The target was a STAS domain-containing protein from Mycobacteriaceae: MTFRRPRTRRRHRDRARFVCRVEHSTTIVAVRGDIDGSNAYDLLQEARGRTVIRHAPLILDLTAVTFLGADGLRTLLAISRRHASTAPPWIVVPGRAASRLLQIGDTARQIPTAESVHEALTILFWDDLVNG

The starting nanobody, numbered sequentially along its chain, was: QVQLVESGGGLVQAGGSLRLSCAASGRTSGIDSSGWFRQAPGKEREFVAVVRTGDGKTDYAHSVKGRFTISRDNAKNTVYLQMNSLKPEDTAVYYCAVRDRREGNRISIYWGQGTQVTVSS

In silico complex, binder last:
Amino acid sequence: MTFRRPRTRRRHRDRARFVCRVEHSTTIVAVRGDIDGSNAYDLLQEARGRTVIRHAPLILDLTAVTFLGADGLRTLLAISRRHASTAPPWIVVPGRAASRLLQIGDTARQIPTAESVHEALTILFWDDLVNG
Amino acid sequence: QVQLVESGGGLVQAGGSLRLSCAASGRTSGIDSSGWFRQAPGKEREFVAVVRTGDGKTDYAHSVKGRFTISRDNAKNTVYLQMNSLKPEDTAVYYCAVRDRREGNRISIYWGQGTQVTVSS
Repeated sequence: MTFRRPRTRRRHRDRARFVCRVEHSTTIVAVRGDIDGSNAYDLLQEARGRTVIRHAPLILDLTAVTFLGADGLRTLLAISRRHASTAPPWIVVPGRAASRLLQIGDTARQIPTAESVHEALTILFWDDLVNG
Repeated sequence: QVQLVESGGGLVQAGGSLRLSCAASGRTSGIDSSGWFRQAPGKEREFVAVVRTGDGKTDYAHSVKGRFTISRDNAKNTVYLQMNSLKPEDTAVYYCAVRDRREGNRISIYWGQGTQVTVSS
């Protein structure tokens, strides 16, 4: 019984998987699963780690997110409000689940978004051309 | 809310020239830069040239630098691409695009429908 104890509930990190890759000097963090109050802090830390510590542009790909709760939205807004003007740019690709919540909750359009990772890469590439 | 119409494409012999035009209409006041991209059959869309609306700074893909010139007529809300010394590898659909900085932190890219450029050898 105590040799290998099964977990009776999943850790909040297990409810979502974060996969990172780099394309053209841009970090893409893809999130799969559910983001709620139990793991929204991990999302914040991933975004900060990539933009502040790595000093690289960030695409936050939420297209495989199946649920984004109010705490997830608050996290995205906090990232946006705390994004220093000297930090590399970031863009969210929200997908279906996140798009509805952003329409309701980000009425000031503070969170930068794109319809696809390819569009996000284009926007970031273009930004570097004109501001670099 | 921005419409783009490209014109000036066509068939041209290698070594020849073409001039593309892209007229922007609608809510154009937020456009901070304009550019050209192209897509050859079976390939992904690639960057060609960009010009900033404010100061006119330009940049080019390495493959076209020295042969292509982007320019903008602010009064006509029109961007141009002068293509000289054309090569068969320049054959593609050319897309005009603009970057529109909207309210807040939203950036949108608007695309034209594309114009075909075919360079025969």

All structures and outcomes described here were computed predictions, not experimental measurements.

With V98N and I109L in CDR3, the binder was predicted to grip the target about as well as before. Leucine covered target T122, I123 and W126 as isoleucine had, while position 98 only grazed W126. The starting design remained the parent sequence, the best so far and the basis for the next round.

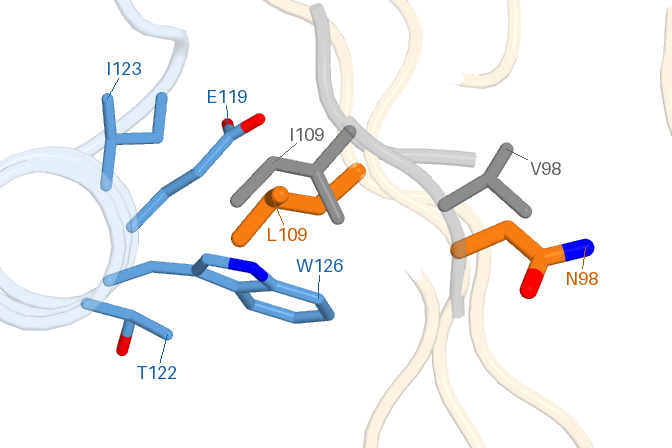
I109L and V98N near target T122, I123 and W126, with old side chains gray, new ones orange and target residues blue. Here and below, any dashes link polar atoms that lie close in one sampled model; the description keeps to bonds found in a majority of the models.

The R99Y and R101Y substitutions in CDR3 seemed to hurt predicted binding. Tyrosine 99 still lay against target W126, but the salt bridge to D127 became a hydrogen bond, plausibly a poorer match for a carboxylate. Position 101 lost its faint contact with that aspartate.

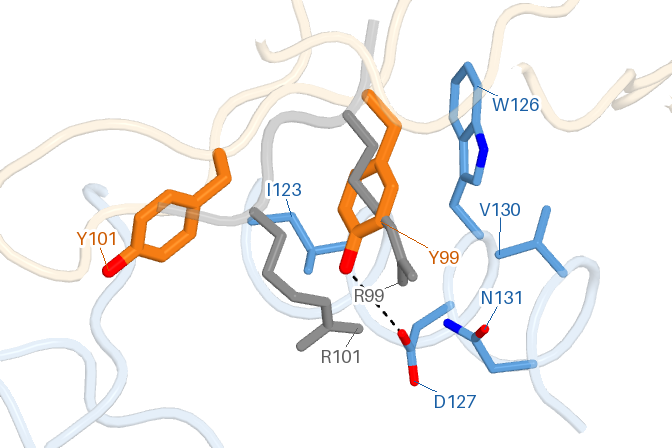
R99Y and R101Y near target W126 and D127.

With R52L and D59V in CDR2 and R106D and I109K in CDR3, predicted affinity decreased sharply. The old residues had touched target V130, L129, R109 and the helical patch around I123, respectively. Lysine may have suited that largely nonpolar patch poorly, but no reliable pose emerged to show the cause.

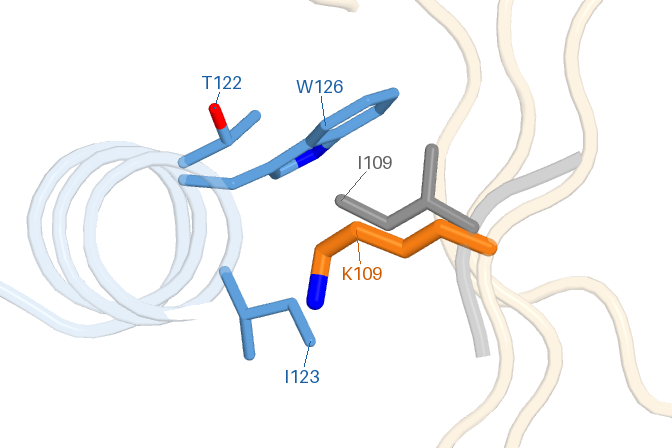
I109K, laid onto the parent's pose, near target T122, I123 and W126.

Given N105P, R106Y, I107R and I109V, the nanobody was expected to bind less strongly. Proline gave up asparagine's hydrogen bonds to the backbone of target R109 and Q110, and valine reached only I123. Tyrosine packing against target Q110 and P112, and a salt bridge from the new arginine to D127, apparently did not compensate.

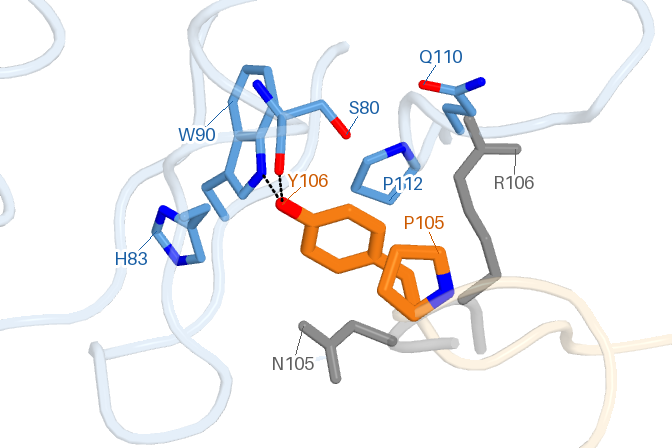
R106Y and N105P near target Q110 and P112, with the old binder laid onto the new pose.

The model estimated that R52Y with R99N greatly diminished binding. One arginine had hydrogen-bonded to the backbone of target V130, and the other had paired with D127. Losing these links may have mattered, although the variant could not be placed with confidence.

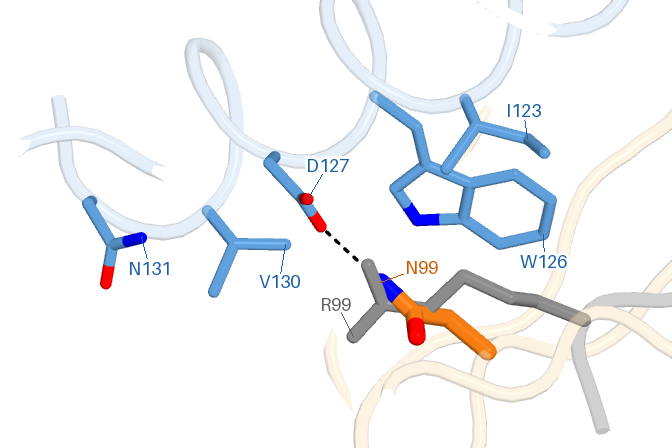
R99N near target W126, D127 and V130.

For S34T and G35S in CDR1, together with R52G and I109M, the prediction was weaker binding than the parent sequence. Serine 35 settled against target W126, but glycine 52 all but released V130 and methionine missed T122. The binder shifted, gaining salt bridges through its framework R45 while its F47 left target F125 and L129.

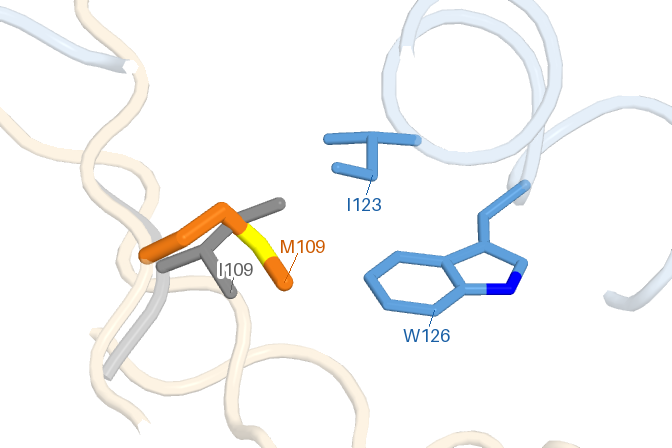
I109M near target I123 and W126, with the old binder laid onto the new pose.

With V50H and K52 replacing R52 (R52K) in CDR2, the binder was predicted to grip better. Histidine kept valine's packing against target W126 and L129 and added a hydrogen bond to W126, while lysine preserved arginine's contacts with V130. The extra bond may have helped in this setting, though neither substitution was tested alone. This variant became the parent sequence.

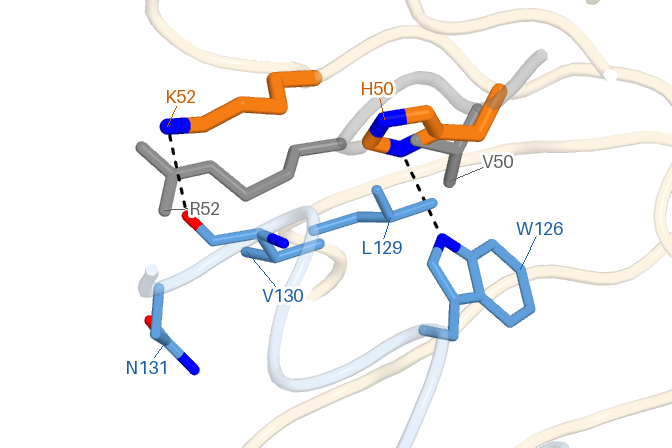
V50H and R52K near target W126, L129 and V130.

Combining H50V, K52R, R101K and I107L seemed to hurt modelled binding. The two reversions restored the original CDR2, removing histidine's hydrogen bond to target W126. Leucine 107 retained target I123 but lost D127, and position 101 lost its glancing contacts, so the cost could have arisen in either loop.

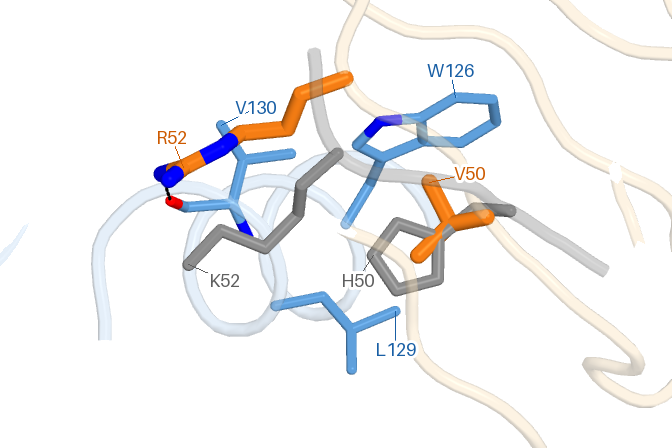
H50V and K52R near target W126, L129 and V130.

Predicted affinity increased for the variant carrying K52R, K57R, D100Y and R102G. In CDR2, arginine 57 hydrogen-bonded to the backbone of target G132, where lysine had merely brushed L129, and position 52 kept its hold on V130. CDR3 positions 100 and 102 made no lasting contact before or after, but may have altered the loop's shape: the pose shifted, and binder N105 engaged target R109 and I111. All four substitutions were carried forward.

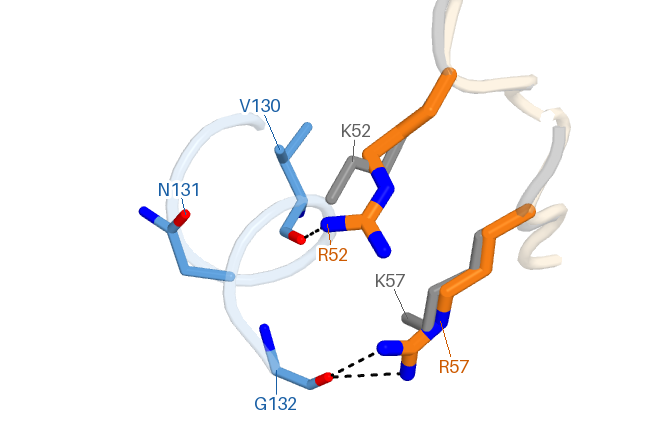
K52R and K57R near target V130, N131 and G132, with the old binder laid onto the new pose.

After H50V and G54S, the nanobody was expected to bind more strongly. Valine lost the hydrogen bond to target W126 but still packed against W126, L129 and V130, suggesting that nonpolar contact sufficed in this setting. Position 54 in CDR2 stayed off the target, while binder R52 and R57 gained hydrogen bonds to target N131 and the V130 backbone, respectively. Both substitutions entered the parent sequence.

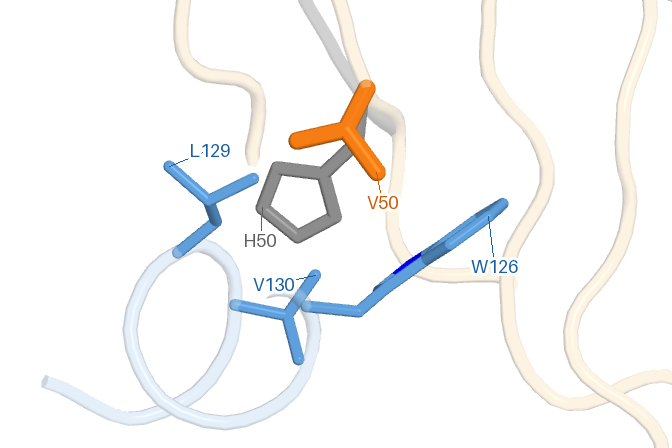
H50V near target W126, L129 and V130.

By the model's estimate, R106S with I107F greatly diminished binding. Serine surrendered arginine's salt bridge to target E115, hydrogen bond to T113 and packing against A114. Phenylalanine kept target I123 but lost I91 and the backbone pairing with T113. Together they appeared to loosen CDR3 from this target loop.

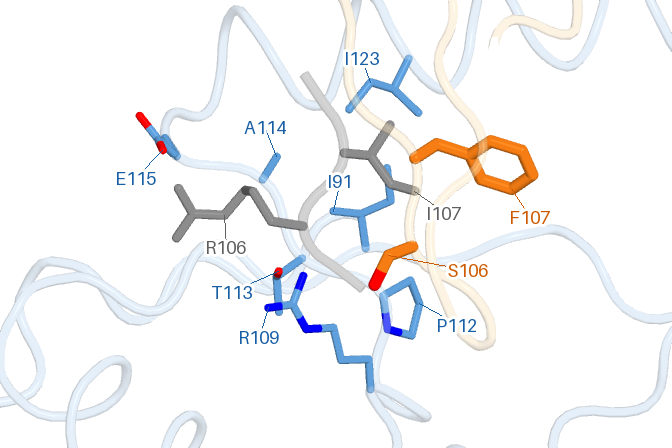
I107F and R106S near target I91, T113, E115 and I123.

For R57K, Y100L, R101K and I107L, computed binding was much weaker than that of the parent sequence. Lysine 57 lacked arginine's hydrogen bonds to the backbone of target V130 and G132. Leucine 107 kept the bond to target T113 but lost I91, suggesting that side-chain branching mattered there. Positions 100 and 101 remained without stable contacts.

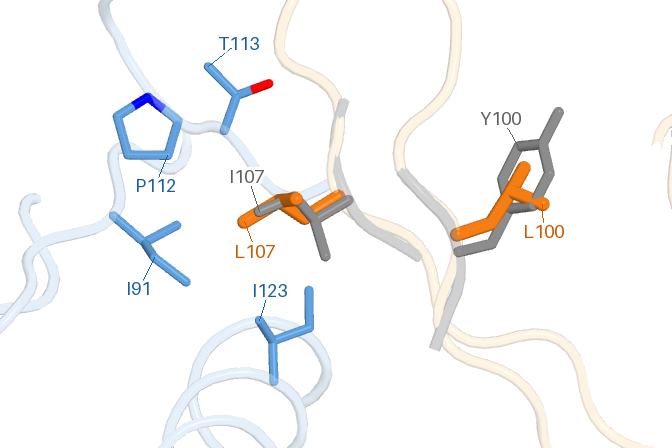
I107L and Y100L, shown with target I91, T113 and I123.

With R99F and I109V, the binder was predicted to grip less well. Phenylalanine lay against target W126 and D127 but could not replace the salt bridge, while valine lost T122 and a backbone hydrogen bond to E119. In the shifted pose, binder R101 paired with target D127 instead, apparently without making up the loss.

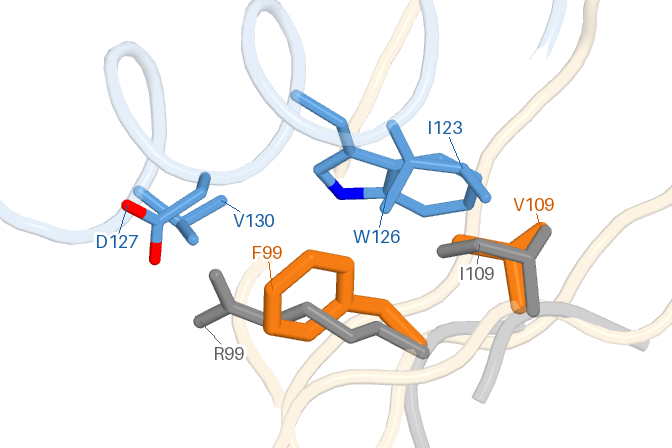
R99F and I109V near target I123, W126 and D127, with the old binder laid onto the new pose.

The V50T and I109G substitutions seemed to hurt predicted binding badly. Threonine kept target W126 but lost L129 and V130. Glycine retained the backbone bond to target E119 but had no side chain to cover T122, I123 and W126. Stripping nonpolar contact from two parts of one helix was the likely cost.

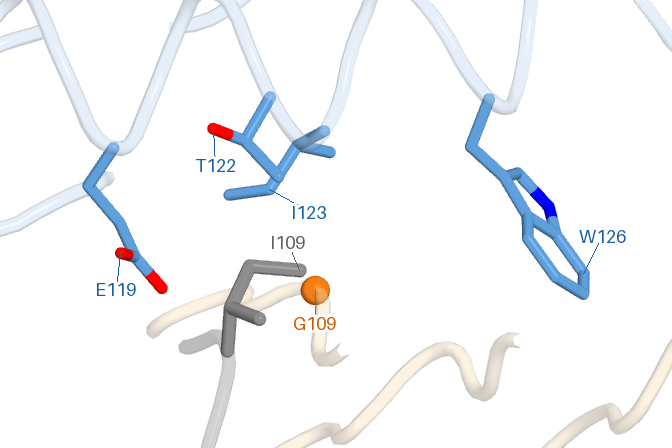
I109G near target E119, T122, I123 and W126.

The predicted affinity of the variant with S34A and R57Y was maintained. Position 34 still only skimmed target W126. Tyrosine exchanged arginine's hydrogen bonds for packing against target V130, perhaps an even trade. The parent sequence was retained.

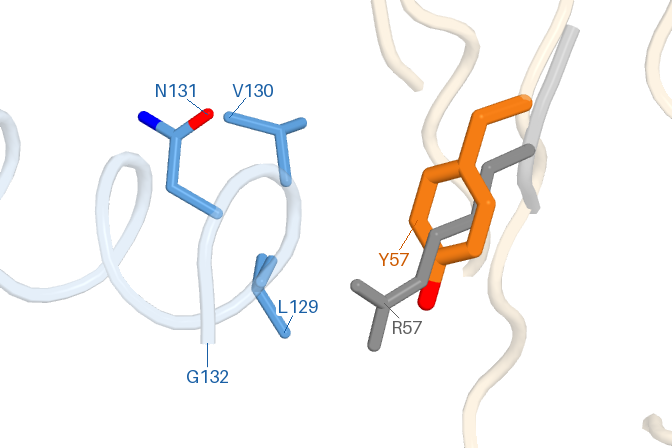
R57Y near target L129, V130 and G132.

Given A97Y and N105W in CDR3, the nanobody was expected to bind far less strongly. Alanine had fitted against target W126, and asparagine had lain along the loop from R109 to T113. Either large ring might have crowded its site, but without a dependable pose this remained conjecture.

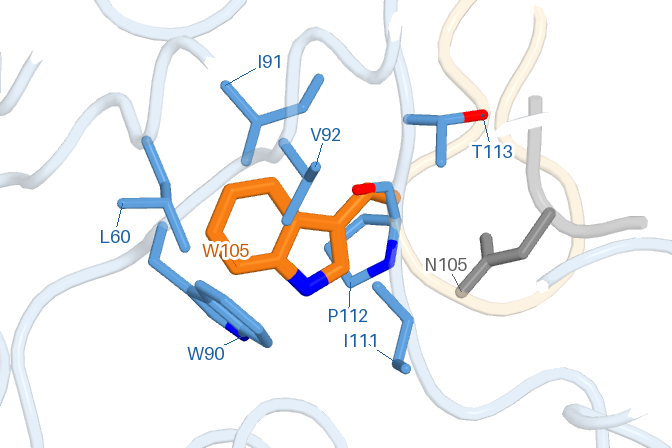
N105W, laid onto the parent's pose, near target I91, I111, P112 and T113.

The model estimated that A97P with R106K left binding essentially unchanged. Compact proline still met target W126, and lysine preserved the salt bridge to E115 despite losing T113 and A114. Positive charge therefore seemed the more important feature at position 106. Neither substitution was carried forward.

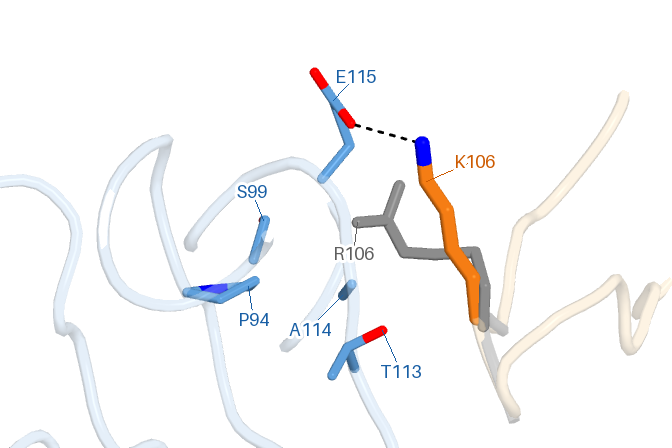
R106K near target T113, A114 and E115.

For R57E, N105G, I107S and S108A, the prediction was weakened binding relative to the parent sequence. Glutamate could not donate arginine's hydrogen bonds to the target backbone, glycine kept only glancing contacts, and positions 107 and 108 came away from the target. The pose shifted, plausibly because CDR3 had lost its backbone pairing with target T113 and its packing against I91.

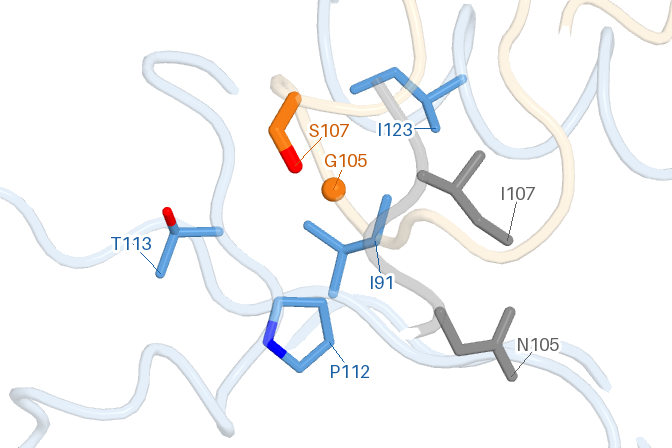
N105G and I107S near target I91, T113 and I123, with the old binder laid onto the new pose.

The best design overall came from the tenth round and differed from the start by G54S, K57R, D100Y and R102G. It had a confidently modelled interface and was predicted to bind far better than the starting nanobody: QVQLVESGGGLVQAGGSLRLSCAASGRTSGIDSSGWFRQAPGKEREFVAVVRTSDGRTDYAHSVKGRFTISRDNAKNTVYLQMNSLKPEDTAVYYCAVRYRGEGNRISIYWGQGTQVTVSS

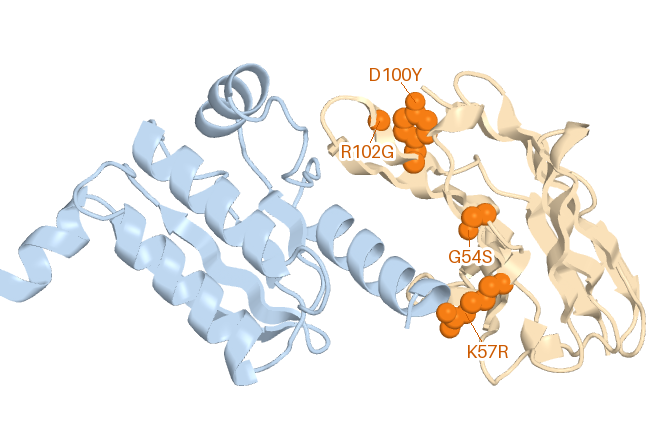
The whole final complex, with the target pale blue, the binder pale orange and side chains that differ from the start as orange spheres.

The predictions favored a binder that enclosed target W126 and its helix. Binder S33 supplied a hydrogen bond, while F37, F47, V50, a compact residue at 97 and I109 supplied nonpolar packing. Leucine was tolerated at 109 early on, and the choice between valine and histidine at 50 appeared to depend on the surrounding sequence.

Around this core, they favored binder R99 opposite target D127, a positive side chain at 106 opposite target E115, and binder N105 and I107 paired with the backbone of target T113. Arginines at 52 and 57 donated hydrogen bonds to the target's C-terminal residues, although lysine at 52 and tyrosine at 57 also served.

Because every round combined substitutions, individual preferences remained inferences. Within that limit, the predictions argued against removing the binder's charge at 99 or 106, replacing its N105 or I107, shrinking or charging position 109, or placing a large ring at 97.